Side-chain choices for a minibinder against a bZIP helix

Target, a bZIP domain-containing protein from Pentapetalae: MLSAQEAIQLGHPGHGPGFTANEIQELPSLLQPPSPSQNSGSWGSSQAVYSADEKKRRRKESNRESARRSRWRKKKYLENLTQQLNRLKIENRELQNRLGSIINQSHALWRENDHLMSESMALKARLSGLRHLLVAMNAMQQAQ

Starting design, an 86-residue minibinder: PNEGGEGGLIRVIRFTHEKQRKLFELFALARRLIIARAAVISILDFGPDDPDLTPAEVARLLADAERERDESADGLAAVLESLRQM

Predicted complex (target, then binder):
């Protein structure tokens, strides 16, 4: 027989779901790209031509890095979701196995209950028979 | 709105979470049923011999335990059917 405390712990899903509030809250932050690199440069007019080309090249490189980080974050986010799903599947399989065991235990109790009811009815019938015999025996003595 | 990739995966996770919730509900109902069946057995075994209980009190305790057994069994069957339909 399960105790009341065991019944409460087994039946209360305070820690049942595969997700925590922190895991759910953290997912959107993983989608934000990091800040791009800052460039520097403050030079004369001939350097302005090289500086403008270098700024364009650095901007293109920074955009490519940002795109790579965004794709990496998306990939990690989907991998995390897939891992969460796989954990849930394993947990549900284990729960189903445990439920099968508990249901079998319930059937065993049902069979014991049925047996006790049958024995009780058989005993009542035998006692009724003995009582009738005693009444008959007493009636025969009194006619005596 | 996109069922491929992220959208599809999120929907499967939600479905799997809902299944988990129903499995926990089944645990609660199964425990109630086991407790109620054990109570019926205990009352049948020891109730008539308990000096603190009248026959009327034994009958009432048995009826209460049988009602709890039946209610738990009905609830269990309903949740099992709901799971089967998922």
């Amino acid at each position: 027989m399960l105790s009341a405390q065991e019944a409460i712990q087994l039946g209360h899903p305070g820690h049942g779901p595969g997700f925590t509030a922190n895991e759910i809250q953290e997912l959107p932050s993983l989608l934000q790209p990091p800040s791009p690199s800052q460039n520097s440069g403050s030079w004369g007019s001939s350097q302005a031509v090289y500086s403008a080309d270098e700024k364009k090249r650095r901007r293109k490189e920074s955009n490519r890095e940002s795109a790579r980080r965004s794709r990496w974050r998306k990939k990690k986010y989907l991998e995390n979701l897939t891992q969460q799903l796989n954990r849930l599947k394993i947990e549900n399989r284990e729960l189903q196995n445990r439920l099968g065991s508990i249901i079998n235990q319930s059937h065993a109790l049902w069979r014991e209950n049925d047996h006790l009811m049958s024995e009780s009815m058989a005993l009542k019938a035998r006692l009724s028979g003995l009582r009738h015999l005693l009444v008959a025996m007493n009636a025969m003595q009194q006619a005596q | 709105p996109n069922e491929g990739g992220e959208g599809g995966l999120i929907r499967v996770i939600r479905f799997t979470h809902e299944k988990q919730r129903k499995l926990f509900e089944l645990f609660a109902l199964a425990r109630r049923l086991i407790i109620a069946r054990a109570a019926v057995i205990s009352i049948l075994d020891f109730g008539p011999d308990d000096p603190d209980l009248t026959p009327a009190e034994v009958a009432r305790l048995l009826a209460d335990a049988e009602r709890e057994r039946d209610e738990s069994a009905d609830g269990l069957a309903a949740v099992l059917e709901s799971l089967r339909q998922m």

The site is a long target helix, with a leucine-rich face interrupted by polar Glu91 and Asn92, and with Trp110 farther along. The binder lays its first helix against it. All structures and binding outcomes here are a model's predictions, with nothing measured in the laboratory.

Each mutant is made from the running best, initially the starting design. Changed residues belong to the binder, and the residues they touch belong to the target.

Problem: Glu6 forms a salt bridge with Lys74, Phe27 sits against Leu10, Leu95, Arg98, Leu99 and Ile102, and Arg31 touches Ala7. Is the E6N, F27W, R31Y mutant better than the running best, worse, or the same?

Solution: Worse, by prediction. The model cannot place the mutant reliably, so contacts cannot show which change is responsible.

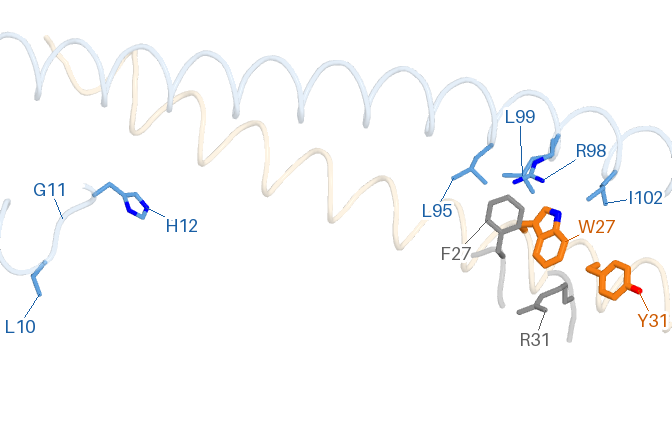
F27W and R31Y near target Leu95, Arg98, Leu99 and Ile102, with old side chains gray, new ones orange and target residues blue. Only one of the repeated predictions is pictured each time, with dashes for its possible hydrogen bonds; the discussion ignores those that don't recur across predictions.

Problem: Glu6 pairs with Lys74, and Gln20 hydrogen-bonds to Glu91 and Asn92. True or false: E6G with Q20L leaves predicted binding about equal?

Solution: False; it looks worse, and no dependable pose emerges. Leucine cannot make glutamine's side-chain hydrogen bonds, and glycine tends to loosen helices, so either change could contribute.

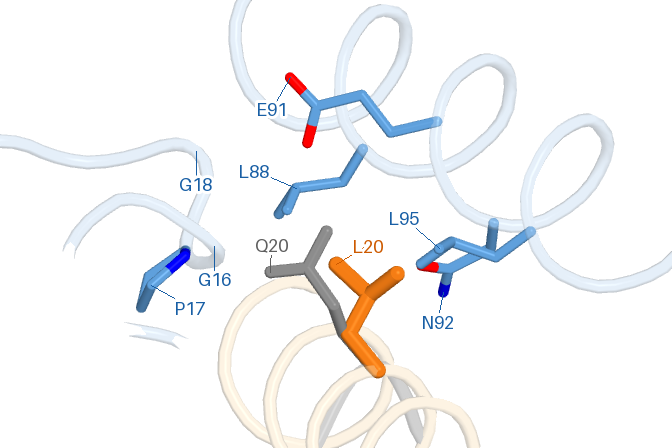
Q20L overlaid on the earlier pose, near target Glu91 and Asn92.

Problem: Thr16 rests against Leu85 and Leu88 and has a backbone hydrogen bond with Asn92. Would T16E make the binder better?

Solution: Probably, yes; it is predicted to be far better and becomes the running best. Glu16 keeps those contacts, reaches Lys89 and adds a hydrogen bond to Asn92 as the pose shifts. Its longer side chain plausibly covers the leucines while bringing an acidic tip to polar neighbors.

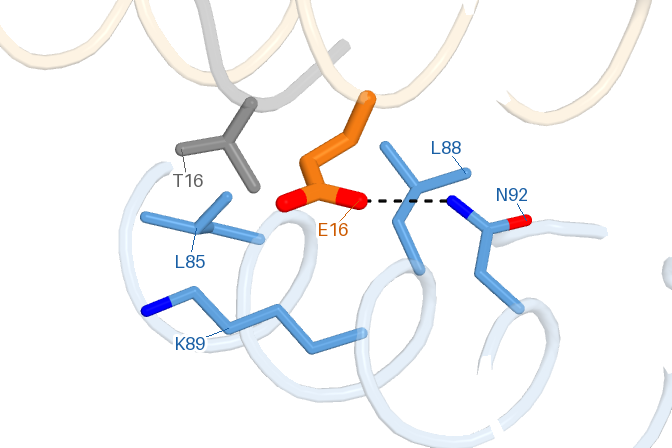
T16E among target Leu85, Leu88, Lys89 and Asn92.

Problem: Glu6 now hydrogen-bonds to Tyr77, Glu16 bonds to Asn92, and His17 touches Leu88. Is the E6I, E16Q, H17W mutant better, worse, or the same?

Solution: The prediction is worse. Ile6 touches Tyr77 without the hydrogen bond, Gln16 keeps Asn92 but loses Leu85, and Trp17 only grazes Phe19 and Leu88. Losing either acid may matter, as may tryptophan's bulk.

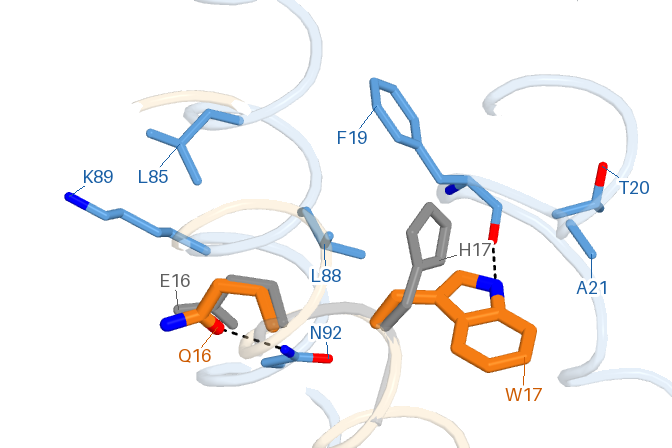
E16Q and H17W near target Phe19, Leu88, Lys89 and Asn92.

Problem: Ile10 brushes Tyr77 and Leu81, Gln20 bonds to Glu91 and Asn92, and Arg37 lies against Trp110 with a salt bridge to Asp114. True or false: the I10W, Q20T, R37F mutant should bind about as well as the running best?

Solution: False; predicted binding is far worse, with no reliable placement. Threonine may be too short for Gln20's partners, and phenylalanine removes the positive charge beside target Asp114, but neither effect is isolated.

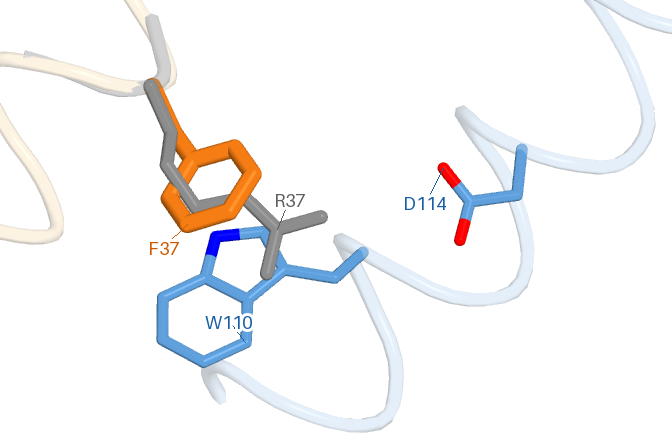
R37F overlaid on the earlier pose, beside target Trp110 and Asp114.

Problem: Ala30 only just reaches Leu99. Would A30Y improve the binder?

Solution: Probably not; it looks worse. Tyr30 settles against Leu99 and Ile103, but the pose moves. The large, rigid ring may gain its contacts at the expense of the overall fit.

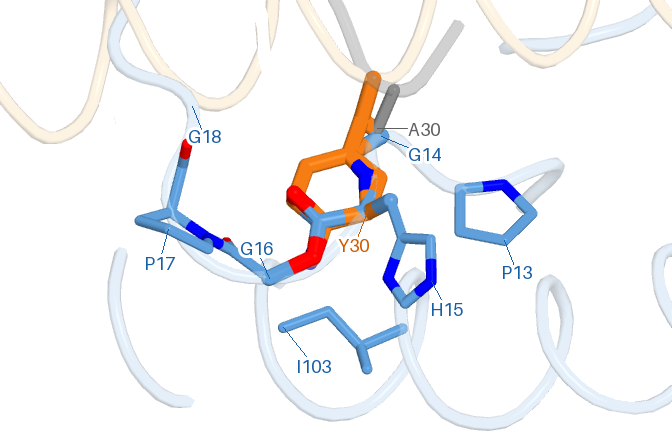
A30Y near target Ile103 and the stretch from Pro13 to Gly18.

Problem: Ile41 contacts Asn113, and Leu44 grazes Met117. Is I41L with L44A better, worse, or the same?

Solution: About the same in the model. Leu41 only brushes Asn113 and Ala44 has no lasting contact, suggesting that the old side chains contribute little.

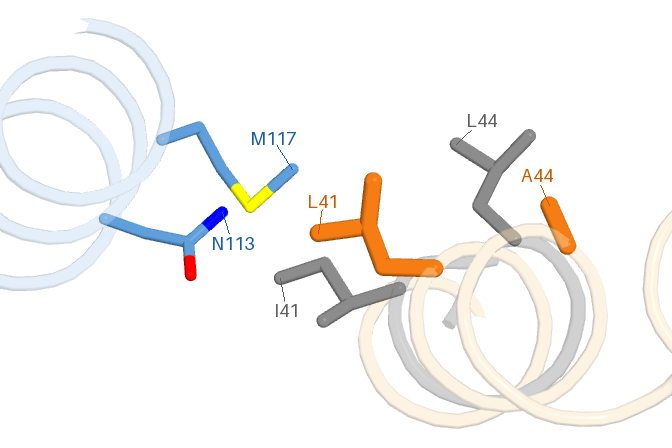
I41L and L44A near target Asn113 and Met117.

Problem: Ala28 has no regular partner, while Arg37 meets Trp110 and Asp114. True or false: A28L with R37K leaves predicted binding about equal?

Solution: True, about equal. Leu28 finds no partner either. Lys37 stays against Trp110 without the salt bridge, so that particular bond appears dispensable, at least when the positive charge remains.

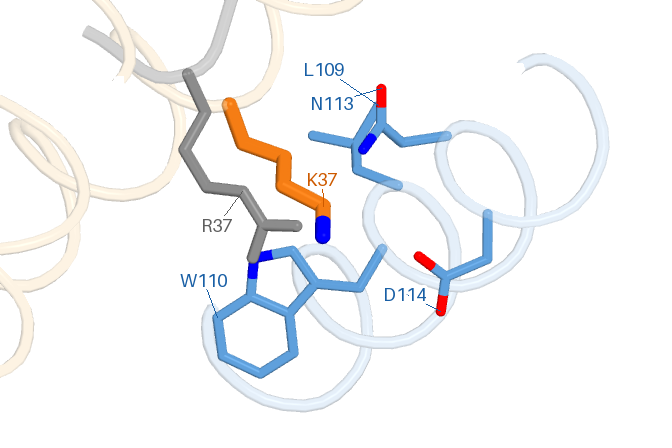
R37K beside target Trp110, Asn113 and Asp114.

Problem: Lys19 skims Asn92 and Gln96, Phe27 covers Leu95, Arg98, Leu99 and Ile102, and Ile41 touches Asn113. Would K19E, F27N and I41T together help?

Solution: Probably not; the mutant looks far worse, and its pose is uncertain. Short, polar asparagine may suit the greasy patch around target Leu99 poorly, though the other changes could share the blame.

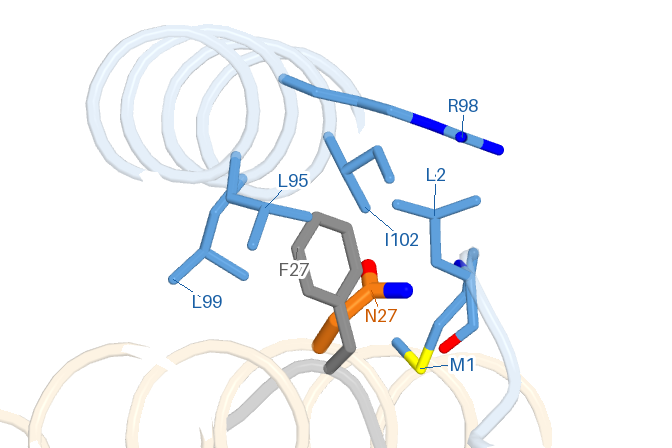
F27N overlaid on the earlier pose, near target Leu95, Arg98, Leu99 and Ile102.

Problem: Leu44 and Asp45 both lightly touch Met117. Is L44I with D45T better, worse, or the same?

Solution: The computed result is about the same. Ile44 makes no consistent contact, and Thr45 merely skims Met117 and Lys124, probably too lightly to matter.

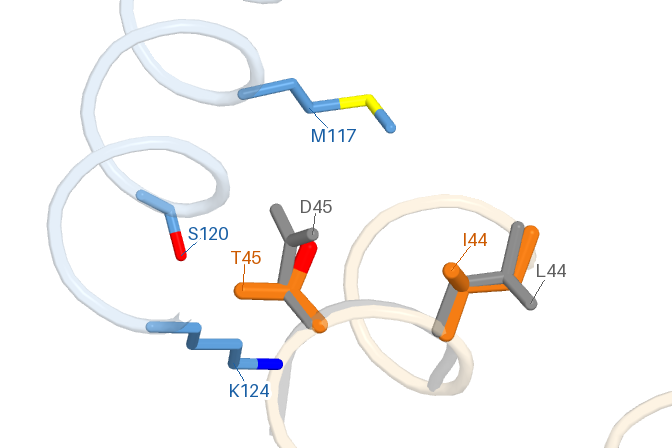
L44I and D45T near target Met117, Ser120 and Lys124.

Problem: Leu9 rests on Leu81, Leu33 grazes Trp110, and Arg37 engages Trp110 and Asp114. True or false: the L9F, L33Y, R37H mutant should match the running best?

Solution: False; it is predicted to bind far worse. In a shifted pose, Phe9 adds Thr82 and Leu85, Tyr33 brushes Ser106 and Trp110, and His37 hydrogen-bonds to Trp110 but loses Asp114. R37K loses that bridge without penalty, so contacts alone do not explain the drop. Histidine's largely neutral state or crowding by the new rings might.

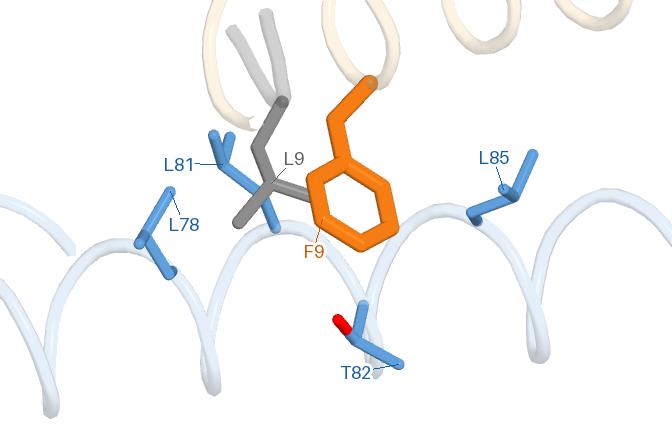
L9F among target Leu78, Leu81, Thr82 and Leu85.

Problem: Val12 lies against Leu85, and Ala30 grazes Leu99. Would V12A with A30L make the binder better?

Solution: Probably, yes, and this mutant becomes the running best. The pose shifts, Ala12 still touches Leu85, and Leu30 reaches Ile102 and Ile103. Leucine plausibly fits this hydrophobic patch more comfortably than tyrosine, although V12A may also contribute.

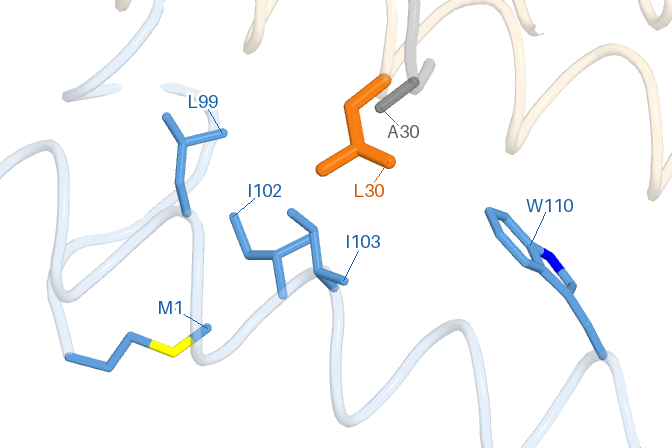
A30L near target Leu99, Ile102 and Ile103.

Problem: Ile41 sits against Asn113. Is I41Y better than the running best, worse, or the same?

Solution: About the same, by prediction. Tyr41 touches Asn113, Asp114 and Met117, and hydrogen-bonds to Asp114 and the Trp110 backbone. The cost of taking polar groups out of water may offset these additions.

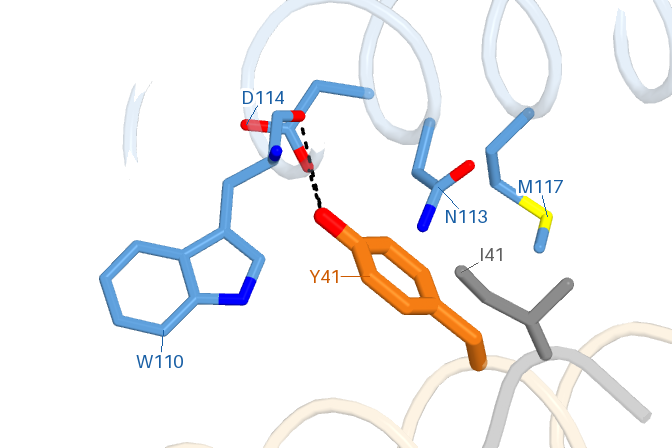
I41Y among target Trp110, Asn113, Asp114 and Met117.

Problem: Asn2, in a loop, has no stable partner, while Phe27 covers Leu95, Arg98, Leu99 and Ile102. True or false: N2Y with F27R leaves predicted binding about equal?

Solution: True. Tyr2 remains unengaged, and Arg27 keeps only Leu99, so a ring is apparently not essential in this design. Arginine's long carbon stem may supply packing that asparagine cannot.

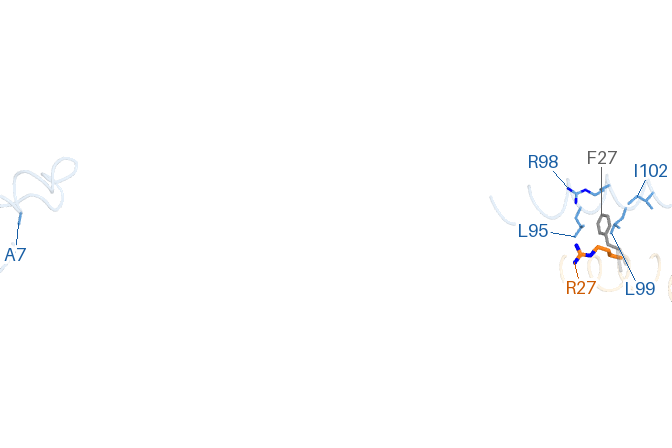
F27R near target Leu95, Arg98, Leu99 and Ile102.

Problem: Leu26 touches Leu99, Ile41 touches Asn113, and Asp45 now lacks a regular partner. Would L26A, I41D and D45L together improve the binder?

Solution: Probably, yes; the model prefers this mutant, which becomes the running best. Ala26 keeps Leu99. Asp41 hydrogen-bonds to Asn113 and touches Met117, though it sits near the like charge of Asp114. Leu45 lies against Met117 and has a backbone hydrogen bond with Lys124. Elsewhere, binder Asp49 gains a salt bridge to target Lys124, and Leu80 on the binder's second helix meets target Ile103. The longer interface probably helps, but no single change can be credited.

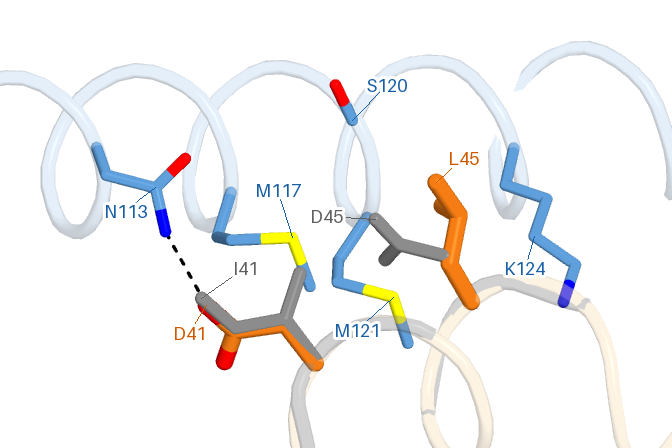
I41D and D45L near target Asn113, Met117 and Lys124.

Problem: Glu6 bonds to Tyr77 and touches Leu78, Ile10 skims Tyr77 and Leu81, and Arg37 meets Trp110 and Asp114. Is the E6D, I10E, R37K mutant better, worse, or the same?

Solution: It is expected to bind about the same. Asp6 retains only Leu78, but Glu10 takes over the Tyr77 hydrogen bond, which may compensate. Lys37 preserves both the Trp110 contact and the Asp114 salt bridge.

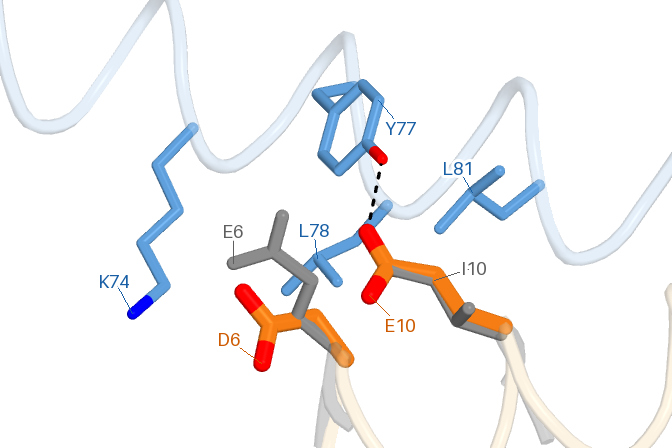
E6D and I10E near target Lys74, Tyr77, Leu78 and Leu81.

Problem: Ile34 lightly touches Ser106 and Trp110. True or false: I34W should bind about as well as the running best?

Solution: True, according to the model. Trp34 hydrogen-bonds to Ser106 and lies against Leu109 and Trp110. Binder Leu30 meanwhile trades target Ile103 for Trp110, so gains and losses may cancel.

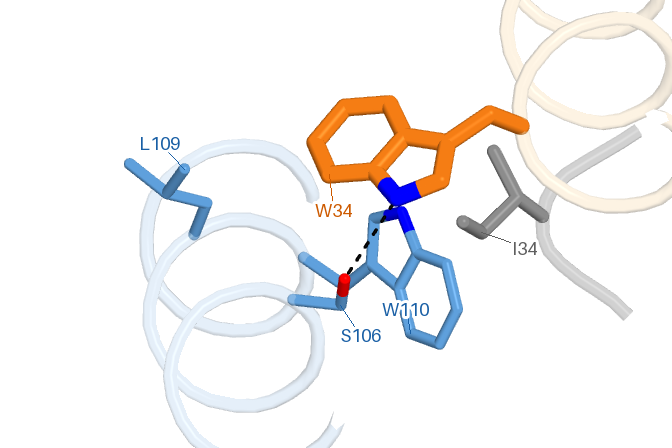
I34W beside target Ser106, Leu109 and Trp110.

Problem: His17 touches Leu88, Leu33 touches Trp110, and Gln85, on the binder's second helix, has no lasting contact. Would H17R, L33Q and Q85R together help?

Solution: Probably not; predicted binding looks unchanged. Arg17 keeps Leu88 and adds a hydrogen bond to Gln84, Gln33 keeps Trp110, and Arg85 stays unengaged. The packing survives, and the extra bond seems to add little.

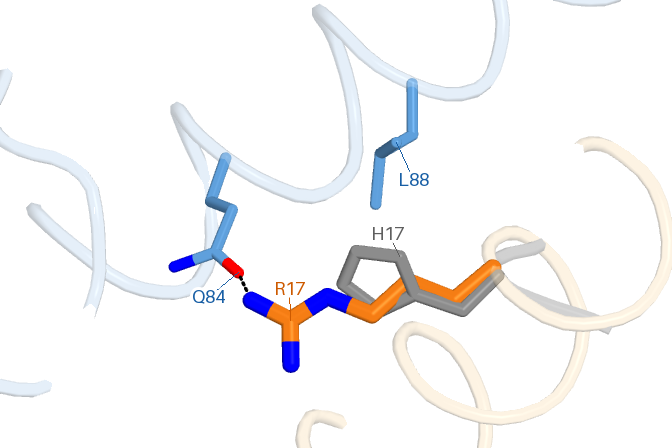
H17R beside target Gln84 and Leu88.

Problem: Phe24 rests on Leu95, while Leu45 touches Met117 and has a backbone bond with Lys124. Is F24N with L45F better, worse, or the same?

Solution: The prediction is about the same. Asn24 scarcely reaches Leu95, while Phe45 keeps the backbone bond and spreads over Met117, Ser120, Met121 and Lys124. The changes may offset each other, or both may be neutral.

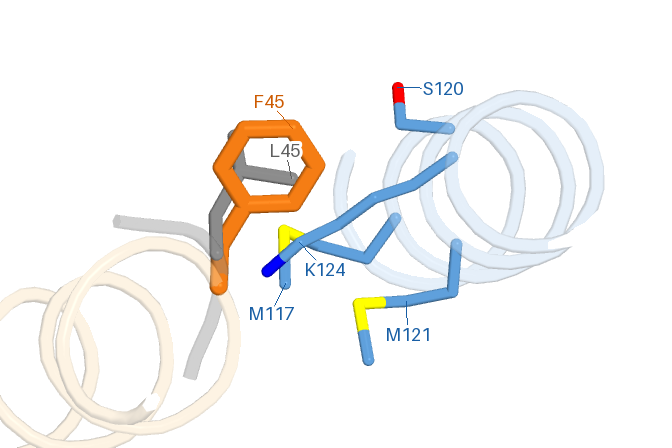
L45F among target Met117, Ser120, Met121 and Lys124.

The overall best carries V12A, T16E, L26A, A30L, I41D and D45L, and is predicted to bind far better than the start, with a confidently modelled interface.

Its sequence: PNEGGEGGLIRAIRFEHEKQRKLFEAFALLRRLIIARAAVDSILLFGPDDPDLTPAEVARLLADAERERDESADGLAAVLESLRQM

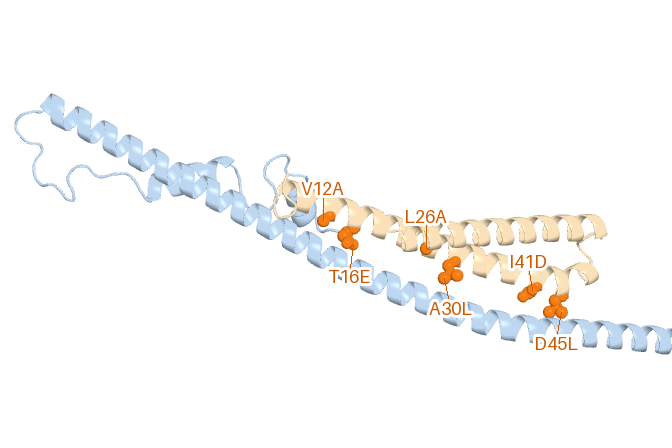
The final complex, with the target pale blue, the binder pale orange and side chains that differ from the start as orange spheres.

Against this target, the predictions favor a long helix that follows the hydrophobic stripe and answers its polar interruptions. Binder Leu9, Ile13, Leu23 and Phe27 cover the target's leucines. The clearest preference is for glutamate at binder position 16, beside target Lys89 and Asn92. Evidence from combined changes also supports glutamine at 20 for target Glu91 and Asn92, leucine at 30 for target Ile102 and Ile103, and arginine or lysine at 37 for target Trp110 and Asp114. Binder Asp41 with leucine or phenylalanine at 45 suits the target stretch from Asn113 to Lys124, and alanine suffices at binder positions 12 and 26.

The predictions disfavor tyrosine at binder position 30. Less certainly, since these changes never come alone, they warn against removing the acid at 6, replacing Gln20, putting asparagine or tryptophan at 27, and putting a ring at 37. Larger aromatics at 34 and 41 add contacts without improving predicted binding, so extra contact alone is a poor reason to keep a change.